# Reading a nanobody interface with an AlpA-family regulator

The starting design is a nanobody that rests its three CDR loops and part of its framework against the target, an AlpA-family transcriptional regulator from Comamonadaceae.

Target sequence: MNMQASTALPPVHRISTACEKLAISRATIYRMAKAGTIEIIKVGKGSARVTDASLRQLLTSKIVAPD

Starting design: QVQLQESGGGLVQAGGSLRLSCAASGRISSFNLLGWYRQAPGKERELVATIHGSLYLIYADSVRGRFTIARDNAKNTVYLQMNSLNPEDTAVYYCNAERSIGSGGGHDEYWGQGTQVTVSS

The two are predicted to dock like this:
Amino acid sequence: MNMQASTALPPVHRISTACEKLAISRATIYRMAKAGTIEIIKVGKGSARVTDASLRQLLTSKIVAPD
Amino acid sequence: QVQLQESGGGLVQAGGSLRLSCAASGRISSFNLLGWYRQAPGKERELVATIHGSLYLIYADSVRGRFTIARDNAKNTVYLQMNSLNPEDTAVYYCNAERSIGSGGGHDEYWGQGTQVTVSS
């Protein structure tokens, strides 16, 4: 089958936007990325983004109400 | 200011269990993030387990299935139950708390002094 695959870039978010959506600090987002629970990609010098896929996976994989 | 104080660390044989406690001087229900980090000698501090409000829990892959984080809002205490310990779990464990301080994106962050966990082979 000779069909060209979609070349649309995956959706990404600015670090500040992801922090706002998760209600966490910038420091915490980088700690999560180091732990592998969220994915950050560099899109240029001084420019980093959080992948939408990793945010969706985080928010849909487990919801816990601690008591 | 909120103060966090860890306890429950110590020396334990491999395969053993420990339960860490983190007592807070203020209401832990006011925090949108509570958790545990650890730092082994010569390594960077790493996330172990965190509670994010009432939304979700995060565990590092290296502790998933062995460690359990929990909180008791009435006692203002966060716990880390550590089972099946191995020597690679040896570290200073730090309690951490974080909350938003308004709509501007700022946060207050607090750390405990740390408690040593040593797992002997």

None of these binders has been made or assayed, and all structures and binding effects are predictions. Residues are numbered sequentially along each chain, not by an antibody scheme.

In the binder's CDR3, E98 hydrogen-bonds to target S25 and T28, and E109 forms a salt bridge with target R31. CDR1 touches target A23 and T28, while CDR2 covers a largely hydrophobic patch that includes target L22, M32, L58, L59 and V64. The framework meets the target helix running through R31, K34 and A35. Each variant is compared with the working design, the best one so far.

## S to K at position 54

What does lysine do at this CDR2 position?

Prediction: The change is expected to be neutral and is not kept. Binder S54 only grazes target V64, and lysine finds no lasting partner.

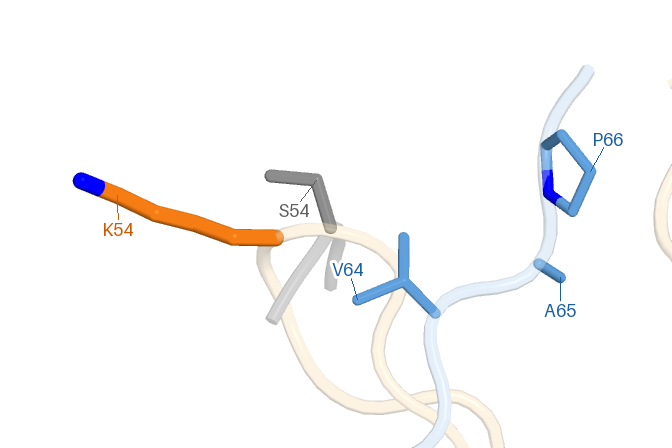
S to K at position 54, with the old side chain in gray, the new one in orange and target V64, A65 and P66 in blue. Only one of the repeated predictions is pictured each time, with dashes for its possible hydrogen bonds; the text follows the consensus of the predictions, so the two can differ.

## Y to F at position 56

How does removing this CDR2 hydroxyl affect binding?

Prediction: Phenylalanine is predicted to be tolerated, with no gain, so tyrosine stays. The ring still lies against target L22 and L58, trading L59 for I63, which suggests that the hydroxyl matters little here.

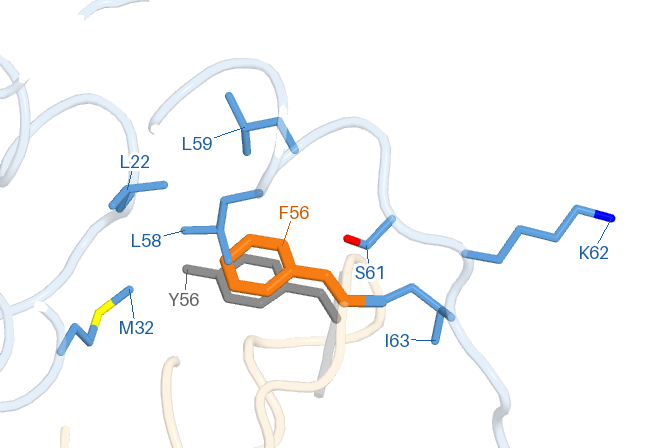
Y to F at position 56, among target L22, L58, L59 and I63.

## I to M at position 51

What follows when methionine replaces this CDR2 isoleucine?

Prediction: Predicted affinity holds level, and isoleucine remains. Neither side chain has a persistent contact with the target.

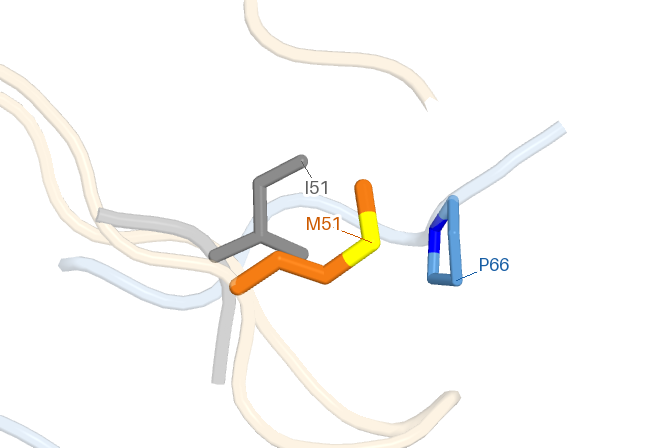
I to M at position 51, with target P66.

## S to N at position 54

How does asparagine compare with serine?

Prediction: The change is computed to be neutral and is left out. Asparagine merely brushes target V64 and D67, apparently too lightly to matter.

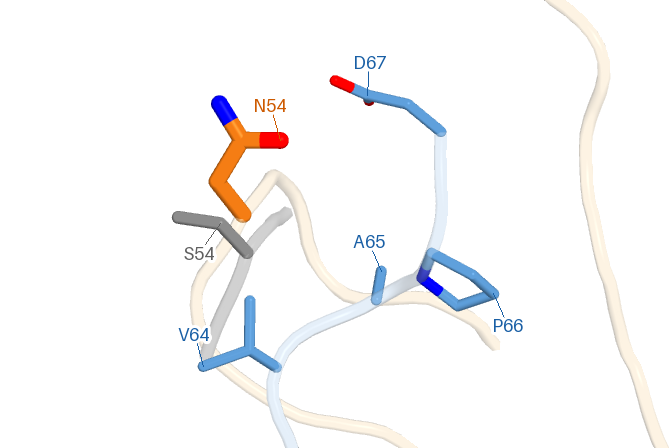
S to N at position 54, near target V64 through D67.

## L to G at position 55

What happens when this CDR2 side chain is removed?

Prediction: The variant is predicted to bind more tightly and becomes the working design. Glycine keeps leucine's hydrogen bond to target V64, since it runs between the backbones. Elsewhere, binder L33 gains contact with target I24 and binder H52 bonds to the backbone of target A23, while binder H107 loses its bond to the backbone of target I24. Glycine's flexibility or small size may let the loop settle more comfortably.

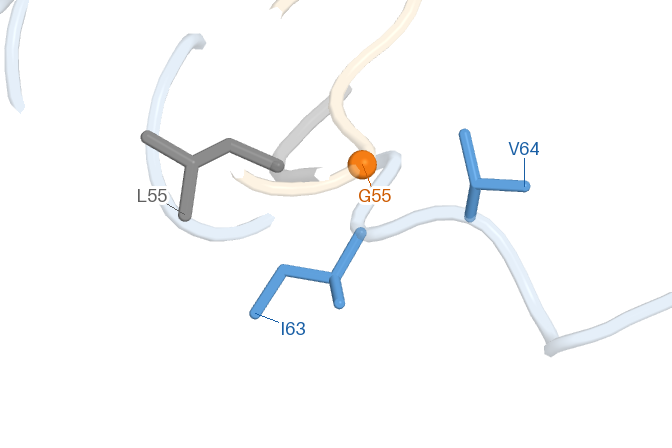
L to G at position 55, beside target I63 and V64.

## E to Y at position 98

How does tyrosine fare in place of this CDR3 glutamate?

Prediction: It is predicted to be severely damaging, so glutamate stays. Binder E98 hydrogen-bonds to the backbone of target S25 and the hydroxyls of S25 and T28, an arrangement well suited to a carboxylate. Tyrosine probably cannot reproduce it, though the variant cannot be placed reliably on the target.

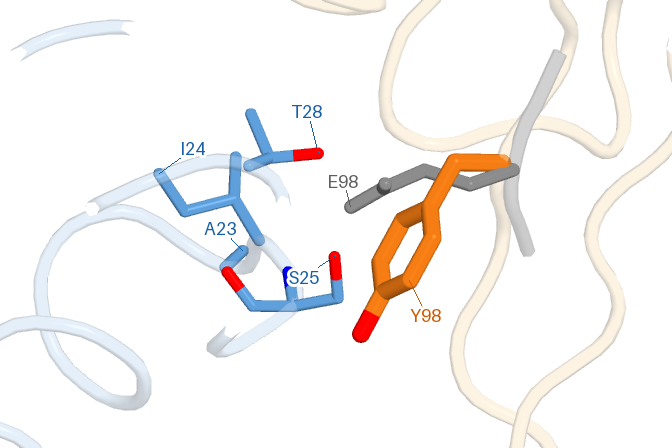
E to Y at position 98, overlaid on the earlier design's pose, with target I24, S25 and T28.

## E to T at position 98

And what of a small polar residue here?

Prediction: Predicted affinity falls steeply, and threonine is dropped. No dependable binding geometry emerges. Shorter and uncharged, threonine presumably cannot engage target S25 and T28 as glutamate does.

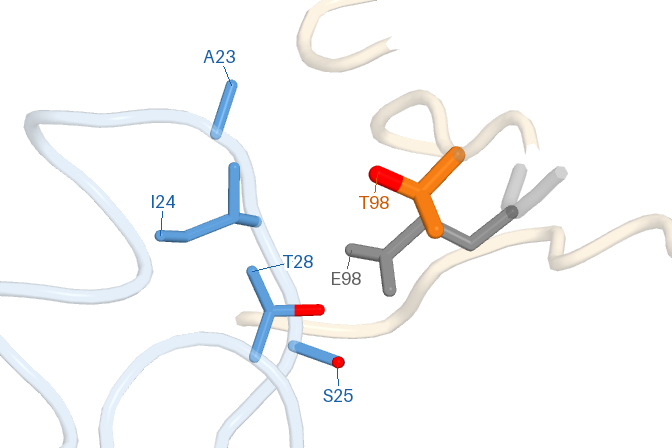
E to T at position 98, near target I24, S25 and T28.

## L to P at position 57

What does proline do within CDR2?

Prediction: It is computed to be unfavorable, and leucine stays. The contact shifts from target V64 to I63. Binder D61 gains a backbone bond with target A35, but binder N32 and H52 lose their bonds to target A23, and binder L33 leaves target T28. Proline's rigid ring may reshape the loop and shift the binder.

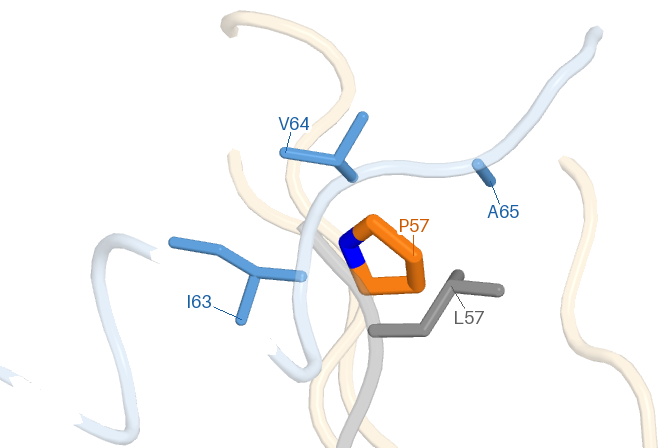
L to P at position 57, beside target I63, V64 and A65.

## L to W at position 33

How does the interface respond to tryptophan in CDR1?

Prediction: The change is predicted to be strongly deleterious and is discarded. Binder L33 nestles against target I24 and T28, where an indole ring may be too bulky. The variant's position is too uncertain to confirm this.

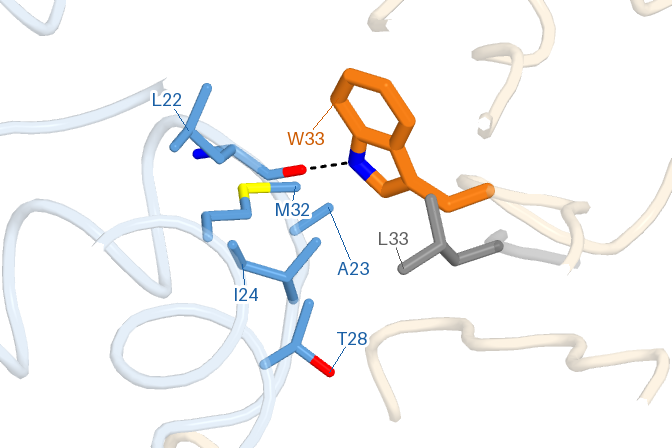
L to W at position 33, with target I24, T28 and M32.

## L to M at position 57

What is the effect of an unbranched hydrophobic side chain here?

Prediction: Methionine is predicted to be tolerated but is not adopted. Leucine's contact with target V64 disappears, while binder E44 gains packing against target K34. The V64 contact therefore seems dispensable.

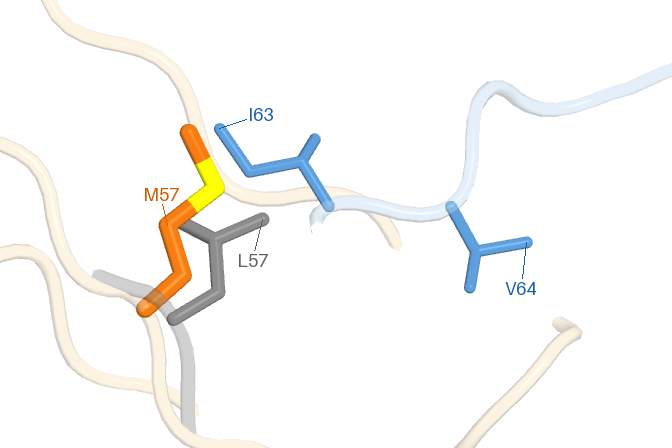
L to M at position 57, near target I63 and V64.

## G to Y at position 55

How does an aromatic ring compare with glycine?

Prediction: The variant is predicted to bind more weakly, so glycine carries forward. The backbone bond to target V64 persists and binder Y56 gains contact with target K62, but binder H52 loses its bond to target A23. Tyrosine, like leucine, may restrict the loop without adding side-chain contacts of its own.

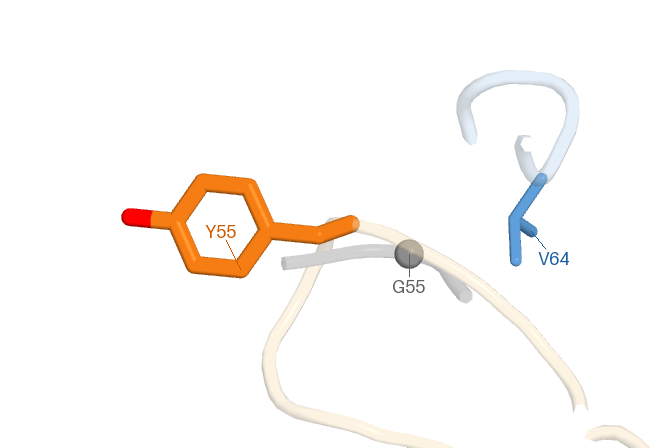
G to Y at position 55, beside target V64.

## L to F at position 33

What does phenylalanine do at this CDR1 site?

Prediction: It is predicted to be deleterious, and leucine remains. The ring keeps target I24 and T28 and reaches M32, which loses its contact with binder L47. Binder N32 and H52 gain packing but give up their hydrogen bonds to target A23, while binder D61 bonds to target A35. As with tryptophan, extra bulk may disturb the fit.

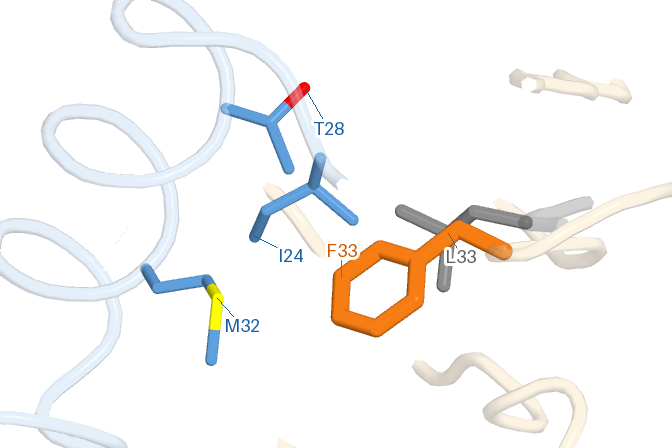
L to F at position 33, among target I24, T28 and M32.

## S to A at position 54

What happens when this serine loses its hydroxyl?

Prediction: Predicted affinity rises, and alanine joins G55 in the working design. Neither serine nor alanine holds a contact with the target. Binder L33 replaces L47 against target M32, binder D61 gains a backbone bond with target A35, and target A23 gains packing from binder N32 while losing its bond to binder H52. These scattered shifts do not clearly explain the gain.

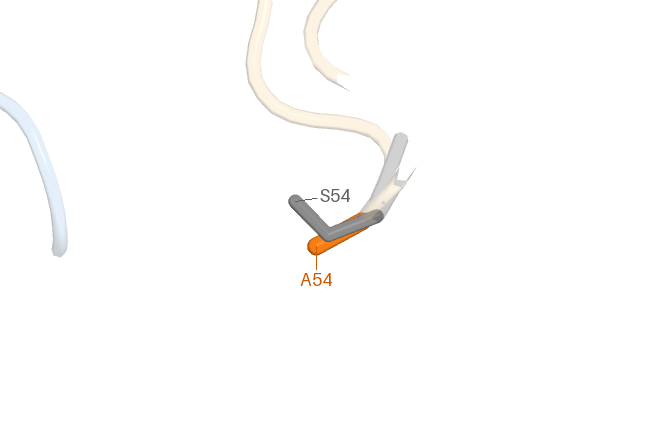
S to A at position 54, with no target residue close enough to be drawn.

## E to R at position 109

What follows from reversing this CDR3 charge?

Prediction: The reversal is computed to be unfavorable and is not kept. Arginine hydrogen-bonds to target T28, but the salt bridge with target R31 gives way to neighboring positive charges, and binder Y37 loses its hydrogen bond to that same residue. Repulsion and lost pairing probably outweigh the new bond.

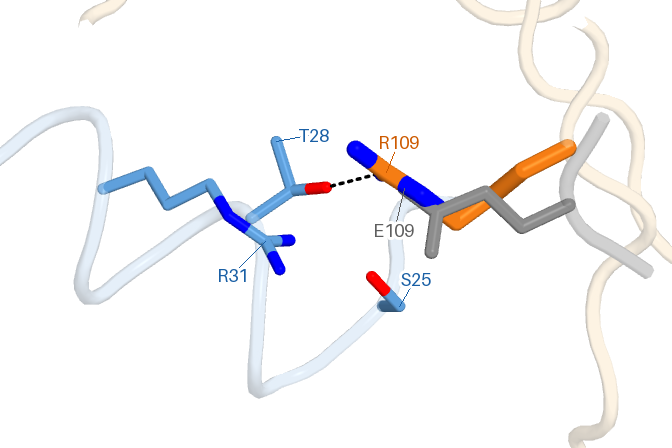
E to R at position 109, with target S25, T28 and R31.

## E to W at position 98

How does tryptophan fare opposite target S25 and T28?

Prediction: The variant is predicted to bind far more weakly, so glutamate is retained. No trustworthy placement is found. An indole cannot accept hydrogen bonds as a carboxylate does, so the likely cause is again the loss of bonding to target S25 and T28.

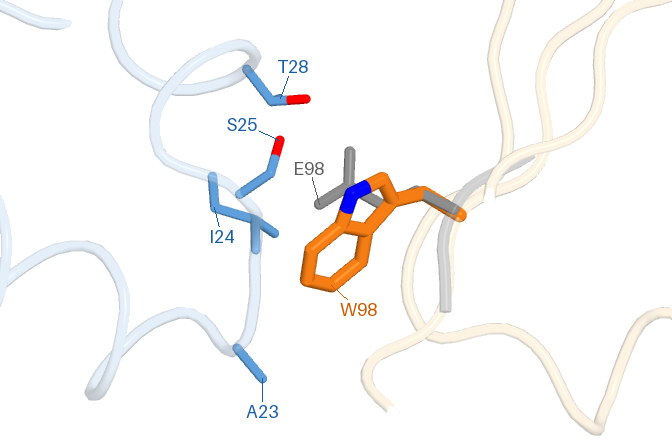
E to W at position 98, overlaid on the earlier design's pose, with target I24, S25 and T28.

## I to W at position 58

What does tryptophan do in place of this CDR2 isoleucine?

Prediction: It is predicted to be advantageous and is kept. Isoleucine touches target M32 and T37; tryptophan also reaches target L22 and L58 and hydrogen-bonds to the latter's backbone. Binder L47 gains contact with target R31 and M32, and the backbone of binder Y59 bonds to target T37, though CDR1 loses some packing. This broad hydrophobic patch appears to suit a large ring carrying a hydrogen-bond donor.

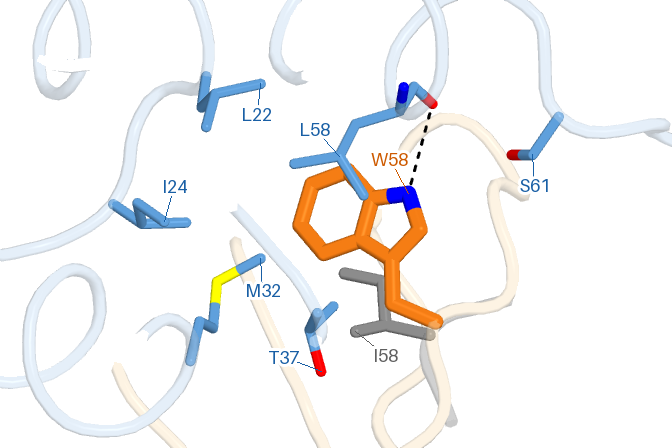
I to W at position 58, among target L22, M32, T37 and L58.

## What this target wants from a binder

The best design overall combines S to A at position 54, L to G at position 55 and I to W at position 58. It is predicted to bind far more tightly than the start, with moderate confidence in the modelled interface.

Final design: QVQLQESGGGLVQAGGSLRLSCAASGRISSFNLLGWYRQAPGKERELVATIHGAGYLWYADSVRGRFTIARDNAKNTVYLQMNSLNPEDTAVYYCNAERSIGSGGGHDEYWGQGTQVTVSS

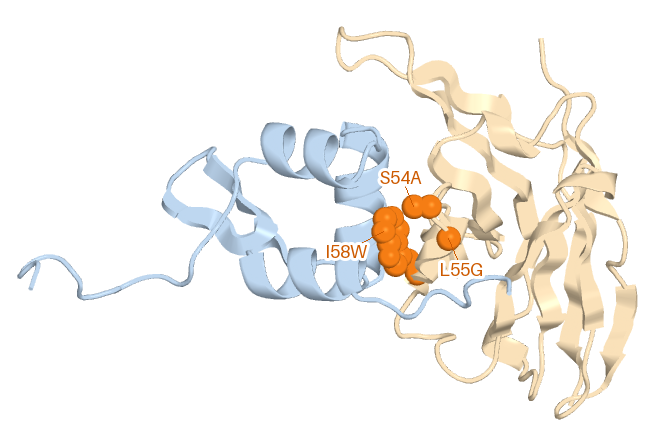
The final complex, with the target in pale blue, the binder in pale orange and side chains that differ from the start as orange spheres.

The predictions favor glutamate at binder position 98, to accept hydrogen bonds from target S25 and T28, and at 109, to pair with target R31. Against the target's hydrophobic patch they favor tryptophan at binder position 58 and accept either tyrosine or phenylalanine at 56. Small residues do best nearby, alanine at 54 and glycine at 55, perhaps through their effect on loop shape. Leucine suits position 33, beside target I24.

They argue against replacing binder E98, and against a positive charge at 109, aromatic rings at 33, bulky side chains at 55 and proline at 57.